The target is the pyruvate synthase subunit PorC from Methanosarcina barkeri.

Target sequence: MKEIRIHGRGGQGSVTAAEMLSVAAFEDGKFSQAFPAFGVERRGAPVQAFTRINNNPIRLRSQVYTPDYVIVQDATLLETVDVASGVKDDGIIIVNTTENPESLKLNTKARVMTVDATKVAMDIIGVPIVNTVLLGAFAGATGEINVESIQHAIRARFSGKVGEKNANAIQKAYKLIRGEEA

Starting nanobody (VHH), numbered sequentially along the chain: DVQLVESGGGLVQPGGSLRLSCVASGFTISSYQMGWVRQAPGKGLEWVSEINTKGSIYYADSVKGRFAISRDNAKNTLYLQMNRLKPEDTAVYYCARGESEYGDIEYAGQGTQVTVSS

A model of the two together, with the target as the first chain:
Amino acid sequence: MKEIRIHGRGGQGSVTAAEMLSVAAFEDGKFSQAFPAFGVERRGAPVQAFTRINNNPIRLRSQVYTPDYVIVQDATLLETVDVASGVKDDGIIIVNTTENPESLKLNTKARVMTVDATKVAMDIIGVPIVNTVLLGAFAGATGEINVESIQHAIRARFSGKVGEKNANAIQKAYKLIRGEEA
Amino acid sequence: DVQLVESGGGLVQPGGSLRLSCVASGFTISSYQMGWVRQAPGKGLEWVSEINTKGSIYYADSVKGRFAISRDNAKNTLYLQMNRLKPEDTAVYYCARGESEYGDIEYAGQGTQVTVSS
Repeated sequence: MKEIRIHGRGGQGSVTAAEMLSVAAFEDGKFSQAFPAFGVERRGAPVQAFTRINNNPIRLRSQVYTPDYVIVQDATLLETVDVASGVKDDGIIIVNTTENPESLKLNTKARVMTVDATKVAMDIIGVPIVNTVLLGAFAGATGEINVESIQHAIRARFSGKVGEKNANAIQKAYKLIRGEEA
Repeated sequence: DVQLVESGGGLVQPGGSLRLSCVASGFTISSYQMGWVRQAPGKGLEWVSEINTKGSIYYADSVKGRFAISRDNAKNTLYLQMNRLKPEDTAVYYCARGESEYGDIEYAGQGTQVTVSS
């Protein structure tokens, strides 16, 4: 069982990102679920969404308290939210930021990785919507889901040019976090 | 194809007004949660306002009483009337379509610049 917690602000697509990971995991032949945190639905406020991925059916319906992986869509959350809370020592935290991982000073033994997903989104999609871009970084950092499965789920969800631009941005973020981009 | 085109931005003095328009194509705006988000220089996206499929309207605290969202279903157009503008309202404004009950953005336009400066 792998558990992912996604931190964002309301309106930044955290639930959509969790859902797209779930769809992509299903296409990889795994069982999955995606759900928001209970409680506050206010726009602009800190929000959480979760994805579970397993080789067997999933019967859990609780929130994720001890995630294997954390995705942080908005680095301003680092000032007010303990995004590393409960993350496993062998886990990975991926942060959308221009900063180096070392400068974030997160209190965790988990590996901290960064990507400037906002720049990727602006360069390739033309708008600063980063939720889909960070799924490419997730695939690159963790290997839990094939990046091609994420791209397929995105093209099925978003038609035409929008789908194609998001798929290209996903591939770019995948390569960037792996150190494969020239 | 789903397309959203924002217009109506510009340079305006503090206390002034602007009306933003968003023309949608490829879908019927009354069938989706529609809204406005903005990005100030060097900042992340900030949610501004939304109108859901039932016609319920919501605003961020920072714009309540100054901004008014509306839609014209016959023209497939979303509007944002912005009054008593402040320098803090300076941003690129994006028209957005949400799909789920959680209102997550799935499509946005190219944006329109609003600059509030004396």

All structures here are computed rather than measured, so every effect on binding should be read as a prediction.

## Variant 1: Y107->M

The mutation Y107->M replaces an aromatic side chain of the binder with a flexible, nonpolar one. The starting design cannot be placed reliably on the target, so Y107 has no assignable partners. The change is predicted to be neutral, leaving the design as poor as before. M107 cannot be placed either, and the starting design remains the current lead.

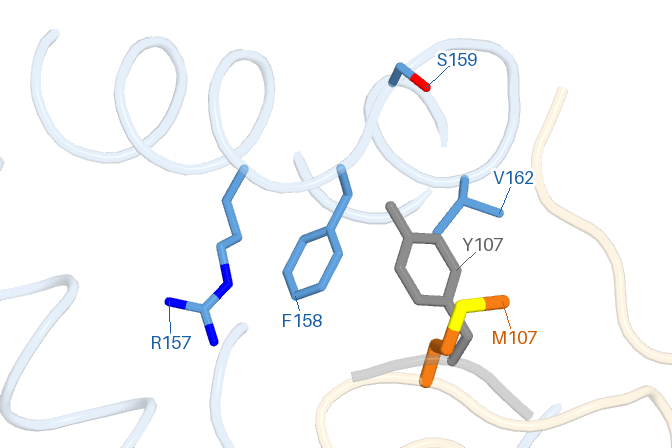
Y107->M, with the old side chain in gray, the new one in orange, and target residues R157, F158, S159 and V162 in blue. The close-ups each come from a single predicted structure, whose polar contacts are dashed; the description keeps to bonds found in a majority of the models.

## Variant 2: Q33->V

Q33->V exchanges a polar amide, whose contacts are likewise undefined, for a small branched hydrocarbon. The predicted effect is neutral. The binder still has no well-defined position on the target, so there are no contacts to interpret, and Q33 stays.

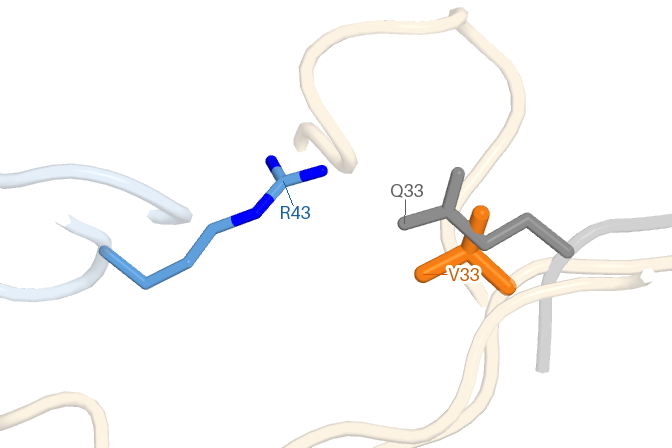
Q33->V, shown with target residue R43.

## Variant 3: E101->K

E101->K reverses the charge at a position in the binder's third hypervariable loop, CDR3, where the glutamate has no identifiable partner. This mutation is predicted to be beneficial, and the variant becomes the current lead. The binder now adopts a defined position, although K101 makes no consistent contact with the target. Direct contacts therefore do not explain the gain, which may reflect a change in the loop's electrostatics or shape.

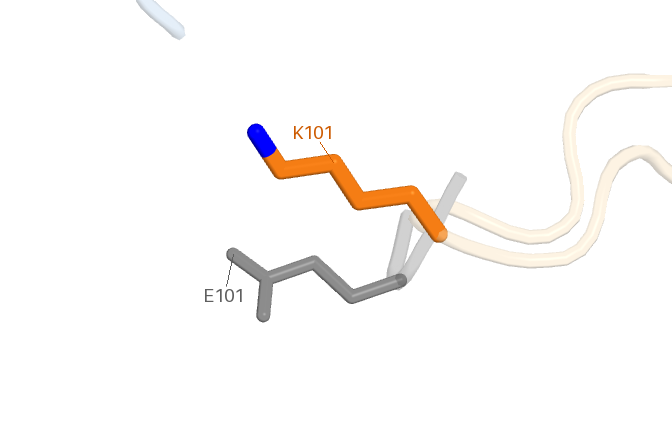
E101->K, with no target residue near enough to be drawn.

## Variant 4: Q33->S

In the current lead, binder Q33 only grazes target R43, and Q33->S shortens it to a small hydroxyl side chain. The substitution is predicted to be neutral and is not kept. S33 also grazes that arginine. Elsewhere, binder I105, E106 and A108 lose their packing against target I129, F158 and V127, respectively, and binder D104 approaches the similarly charged target E41, all without an evident net cost.

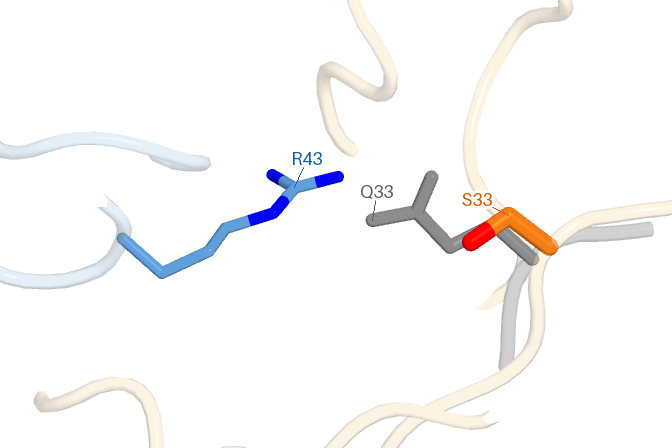
Q33->S, shown with target residue R43.

## Variant 5: S56->N

S56->N puts an amide in place of a CDR2 serine that has no lasting contact with the target. The prediction is neutral, and the current lead stands. N56 is equally unengaged, which probably explains the indifference. Away from the mutation, binder D61 gains a salt bridge to target R42, while binder A108 parts from target V127.

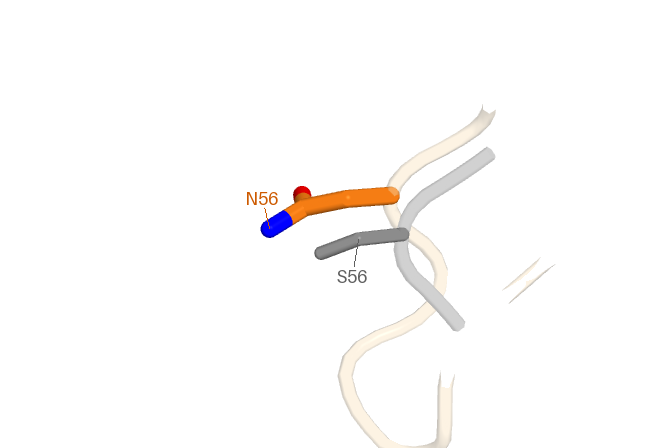
S56->N, with no target residue within drawing distance.

## Variant 6: S100->N

S100->N makes the same chemical change in CDR3, at a serine that also lacks a stable target partner. It is predicted to be beneficial and joins K101 in the current lead. N100 forms a hydrogen bond to target T16, and binder E106 now rests against the same threonine. The longer amide plausibly reaches a polar group on this target helix that serine cannot engage well, and may also help to seat the loop.

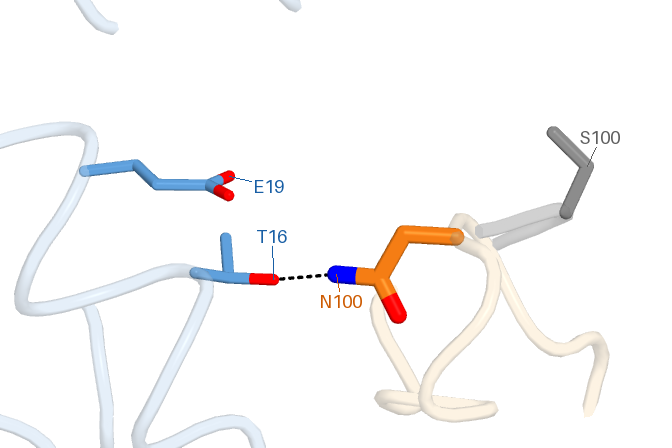
S100->N, shown with target residues T16 and E19.

## Variant 7: T53->S + N100->S

T53->S + N100->S trims a binder threonine with no regular target contact and removes the amide bonded to target T16. Together the mutations are predicted to be deleterious, and neither is retained.

S53 remains unengaged, and S100 only brushes target T16 and R157. Binder I105 loses its backbone hydrogen bond and packing with target G11. Binder E50 shifts its salt bridge from target R43 to R42, which also gains hydrogen bonds from binder Q33 and the Y102 backbone. In light of variant 6, the reversal at position 100 is the likelier cause, though a contribution from position 53 cannot be excluded.

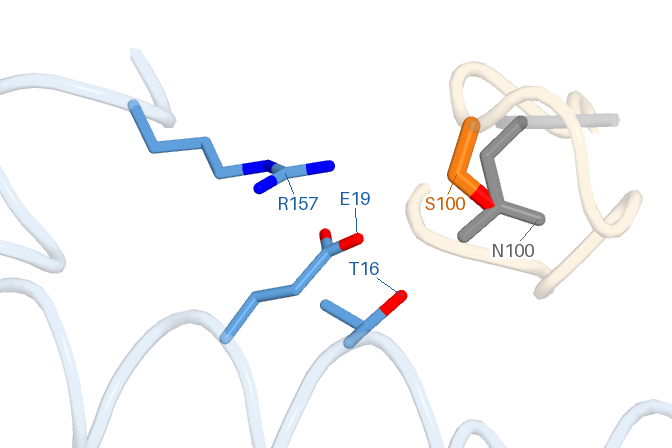
N100->S, shown with target residues T16, E19 and R157.

## Variant 8: Q33->D

Q33->D introduces a negative charge where the binder's glutamine lightly touches target R43. The outcome is predicted to be neutral, so Q33 is retained. D33 forms no salt bridge with the arginine, perhaps because it is too short. Binder D61 pairs with target R42 and binder Y102 meets target V40, whereas binder N100 loses its bond to target T16 and binder I105 its packing with target G11 and I129. These changes may offset one another.

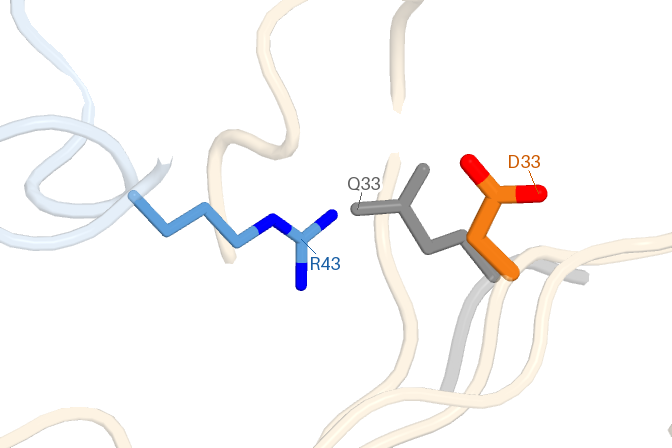
Q33->D, shown with target residue R43.

## Variant 9: Y107->S

Y107->S removes a binder ring that lies against target F158 and V162 in the current lead. The mutation is predicted to be strongly deleterious and is discarded. With serine here, the binder can no longer be positioned with confidence. The tyrosine probably anchors CDR3 on this hydrophobic patch, which a small polar side chain cannot cover.

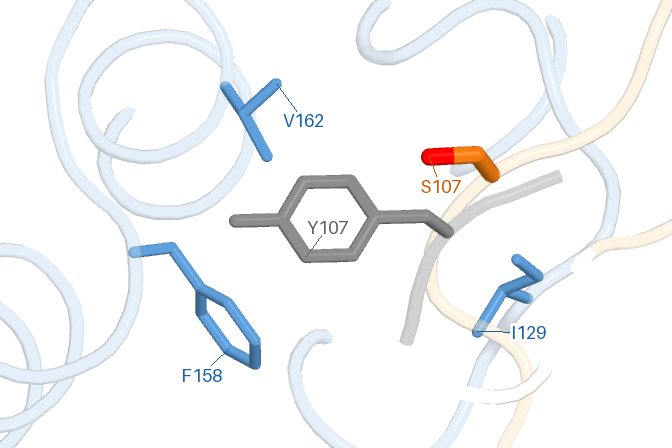
Y107->S, shown with target residues I129, F158 and V162.

## Variant 10: Y102->I

Binder Y102 rests against target V15 and P36, and Y102->I swaps its ring for a branched aliphatic group. A deleterious effect is predicted, and the tyrosine stays. I102 still contacts target V15 but trades P36 for V40. Binder N100 loses its bond to target T16, and binder I105 loses both its backbone bond to target G11 and its contact with I129. New packing of binder W47 against target G44, and of binder D104 against target V15, apparently fails to compensate. Hydrophobicity alone seems insufficient here, and the ring's shape may keep the neighboring loop residues aligned.

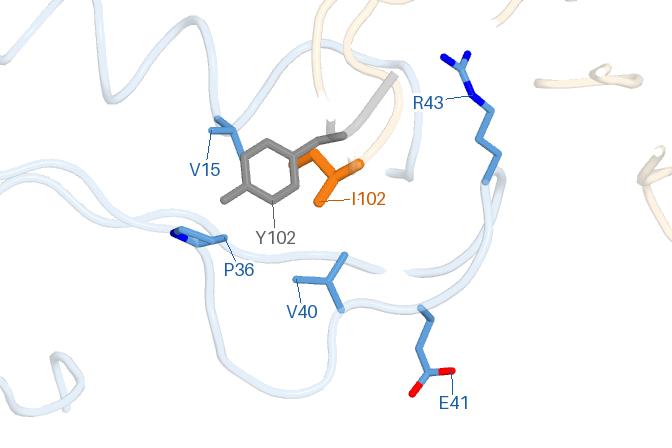
Y102->I, shown with target residues V15, P36, V40, E41 and R43.

## Variant 11: E50->Y + N100->T

E50->Y + N100->T alters a binder glutamate that lies against target R43 in a salt bridge, along with the asparagine bonded to target T16. The pair is predicted to be neutral and is not carried forward.

Y50 keeps the packing against target R43 and hydrogen bonds to it, while T100 has no persistent partner. Binder L45 and D104 gain packing with target I129 and G11, and binder K101 forms a salt bridge with target E19. In exchange, binder W47 and Y102 lose contact with target R43 and P36, and binder D104 loses its bond to the target V15 backbone. The N100 hydrogen bond thus appears replaceable when other contacts rearrange, but the effects of the two mutations cannot be separated.

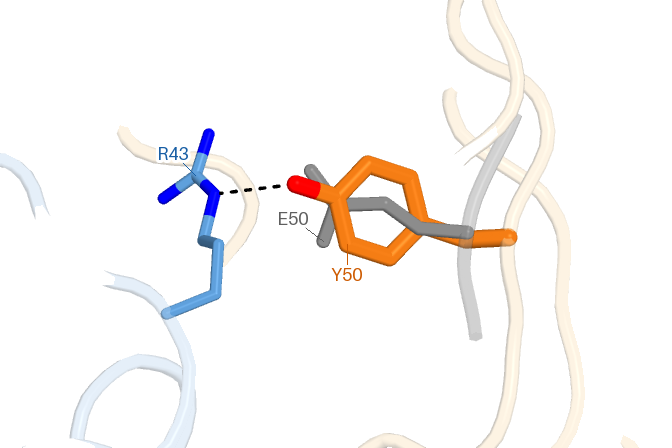
E50->Y, shown with target residue R43.

## Variant 12: K101->R + E106->I

K101->R + E106->I changes two CDR3 residues. K101 has no consistent partner, whereas E106 contacts target T16 and F158, hydrogen bonds to the threonine and forms a salt bridge with target R157. The combination is predicted to be beneficial, and both mutations enter the current lead.

R101 makes no stable contact, I106 retains only the packing against target F158, and binder I105 loses its packing with target G11. The contacts alone do not account for the gain. One possibility is that isoleucine suits the phenylalanine's surroundings better than a carboxylate, which is costly to withdraw from water, but this variant cannot assign credit to either mutation.

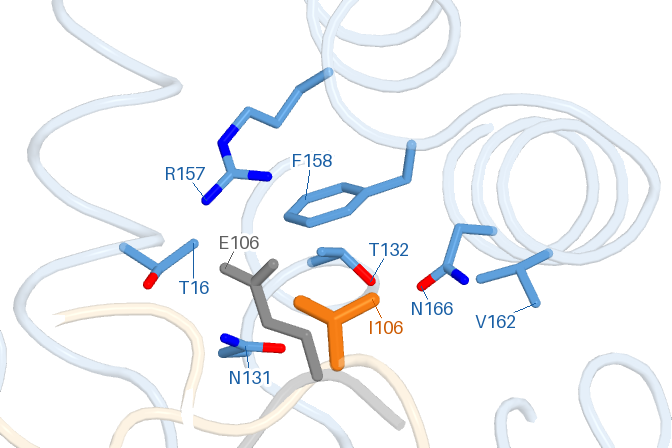
E106->I, shown with target residues T16, N131, T132, R157, F158, V162 and N166.

## Variant 13: N52->R

N52->R places a long, positively charged side chain at a CDR2 position with no sustained target contact. It is predicted to be slightly beneficial and is adopted into the current lead. R52 lies close to target R43, an arrangement of like charges that would ordinarily be unfavorable. The contacts leave this small gain unexplained.

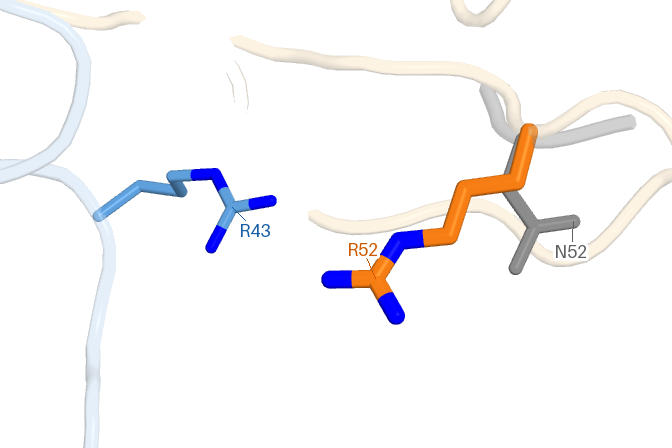
N52->R, shown with target residue R43.

## Variant 14: R101->K

R101->K restores lysine at a binder position whose backbone now hydrogen bonds to target R43. The exchange is predicted to be neutral, and R101 remains. K101 only skims target E41 and R43. Binder E99 loses its salt bridge to target R157, binder D104 loses its bond to the target V15 backbone, and binder K64 approaches the positive target R42. Since either basic residue serves at position 101, E106->I is the more probable source of the gain in variant 12.

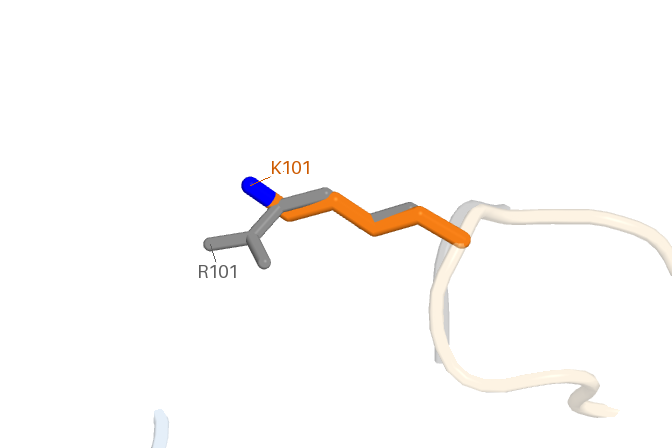
R101->K, with no target residue close enough to appear.

## Variant 15: E99->I

E99->I removes the charge from a binder residue that touches target F158 and engages target R157 through a salt bridge and a backbone hydrogen bond. The predicted result is neutral, and the current lead is unchanged. I99 preserves the backbone bond and the phenylalanine contact and adds packing against target T16, while binder Y102 loses its backbone bond to target R43. Nonpolar contact may make up for the missing salt bridge.

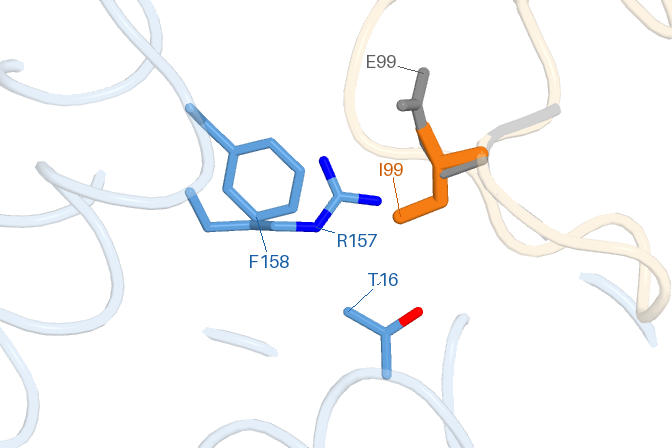
E99->I, shown with target residues T16, R157 and F158.

## Variant 16: I29->F + R101->K

I29->F + R101->K enlarges a CDR1 residue that has no regular target partner and replaces the arginine whose backbone bonds to target R43. This pairing is predicted to be neutral and is set aside. F29 stays unengaged, and K101 keeps the backbone bond, which requires no particular side chain. Binder Q33 loses its hydrogen bond to target R43, binder E50 its packing against that residue, and binder D104 its bond to the target V15 backbone, with little apparent consequence.

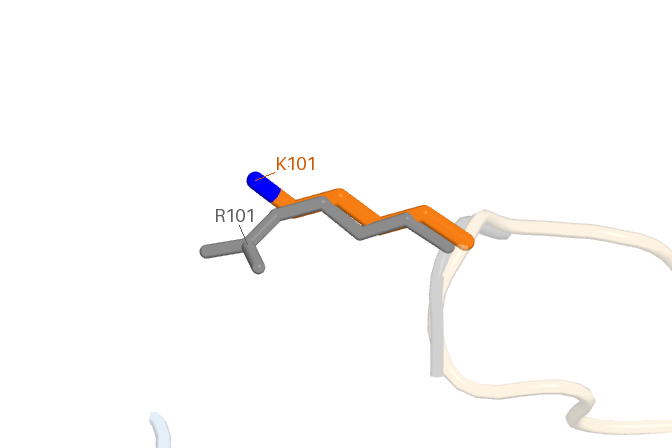
R101->K, with no target residue near enough to be shown.

## Variant 17: I29->F

I29->F is now made alone, again replacing an isoleucine without a stable target contact. By itself, too, it is predicted to be neutral, and I29 is kept. The ring finds no partner, suggesting that this position contributes little to the interface. Elsewhere, binder I106 gains contact with target T16, binder R97 nears the like-charged target R157, and binder Q33 loses its bond to target R43.

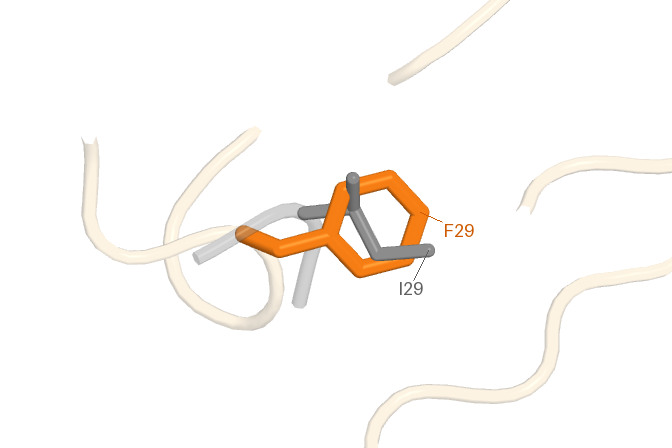
I29->F, with no target residue in drawing range.

## Variant 18: Q33->S

Q33->S returns in a background where the binder's glutamine hydrogen bonds to target R43. A neutral effect is predicted, and the mutation is not adopted. S33 has no dependable target contact, while binder W47 meets target G44 and binder K64 approaches the positive target R42. The glutamine's hydrogen bond therefore seems dispensable.

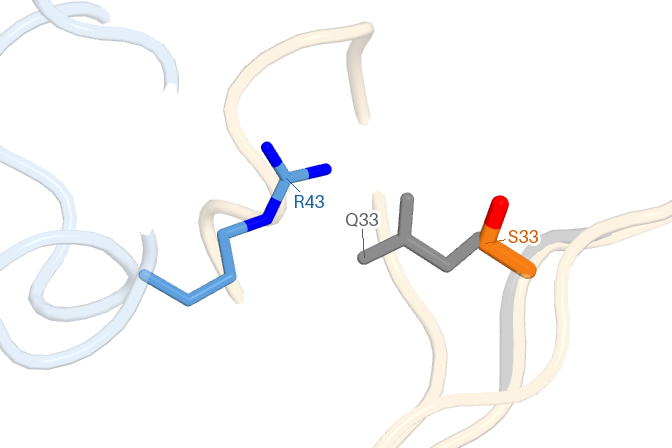
Q33->S, shown beside target residue R43.

## What the target favors in a binder

The best design overall is variant 13, which carries N52->R + S100->N + E101->R + E106->I relative to the start. It is predicted to be far better than the starting nanobody, although its modeled interface is only moderately confident.

Final sequence: DVQLVESGGGLVQPGGSLRLSCVASGFTISSYQMGWVRQAPGKGLEWVSEIRTKGSIYYADSVKGRFAISRDNAKNTLYLQMNRLKPEDTAVYYCARGENRYGDIIYAGQGTQVTVSS

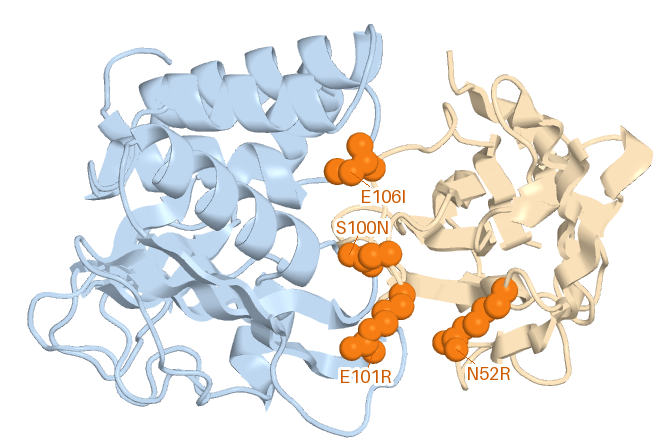
The whole final complex, with the target in pale blue, the binder in pale orange and the side chains that differ from the start as orange spheres.

The predictions favor an interface carried mainly by CDR3. Its clearest preferences are for aromatic side chains at binder position 107, against target F158 and V162, and at position 102, against target V15, P36 and E41. Asparagine is preferred to serine at binder position 100, beside target T16, although threonine is tolerated together with E50->Y. Position 101 favors lysine or arginine, and position 106 probably favors a nonpolar residue next to target F158. Binder D104 hydrogen bonds to the backbone of target G13, V15 and T16 at the start of a helix, a natural site for a carboxylate, and binder I105 contacts target I129, but neither position is tested by mutation.

Outside this loop, binder E50 and D61 form salt bridges with target R43 and R42, respectively, and binder W47 lies against R43. Binder Q39, L45 and Y94 cover the target loop around P128. Of these binder residues only E50 is varied, so their importance is inferred from the model. Binder positions 29, 33, 56 and 99 tolerate the substitutions tried.

The predictions argue against a small polar residue at binder position 107, isoleucine in place of the ring at 102, glutamate at 101 and a return to serine at 100. Salt bridges to target R157 appear expendable, so the favored course is to preserve the aromatic packing of CDR3 ahead of any individual charge pair.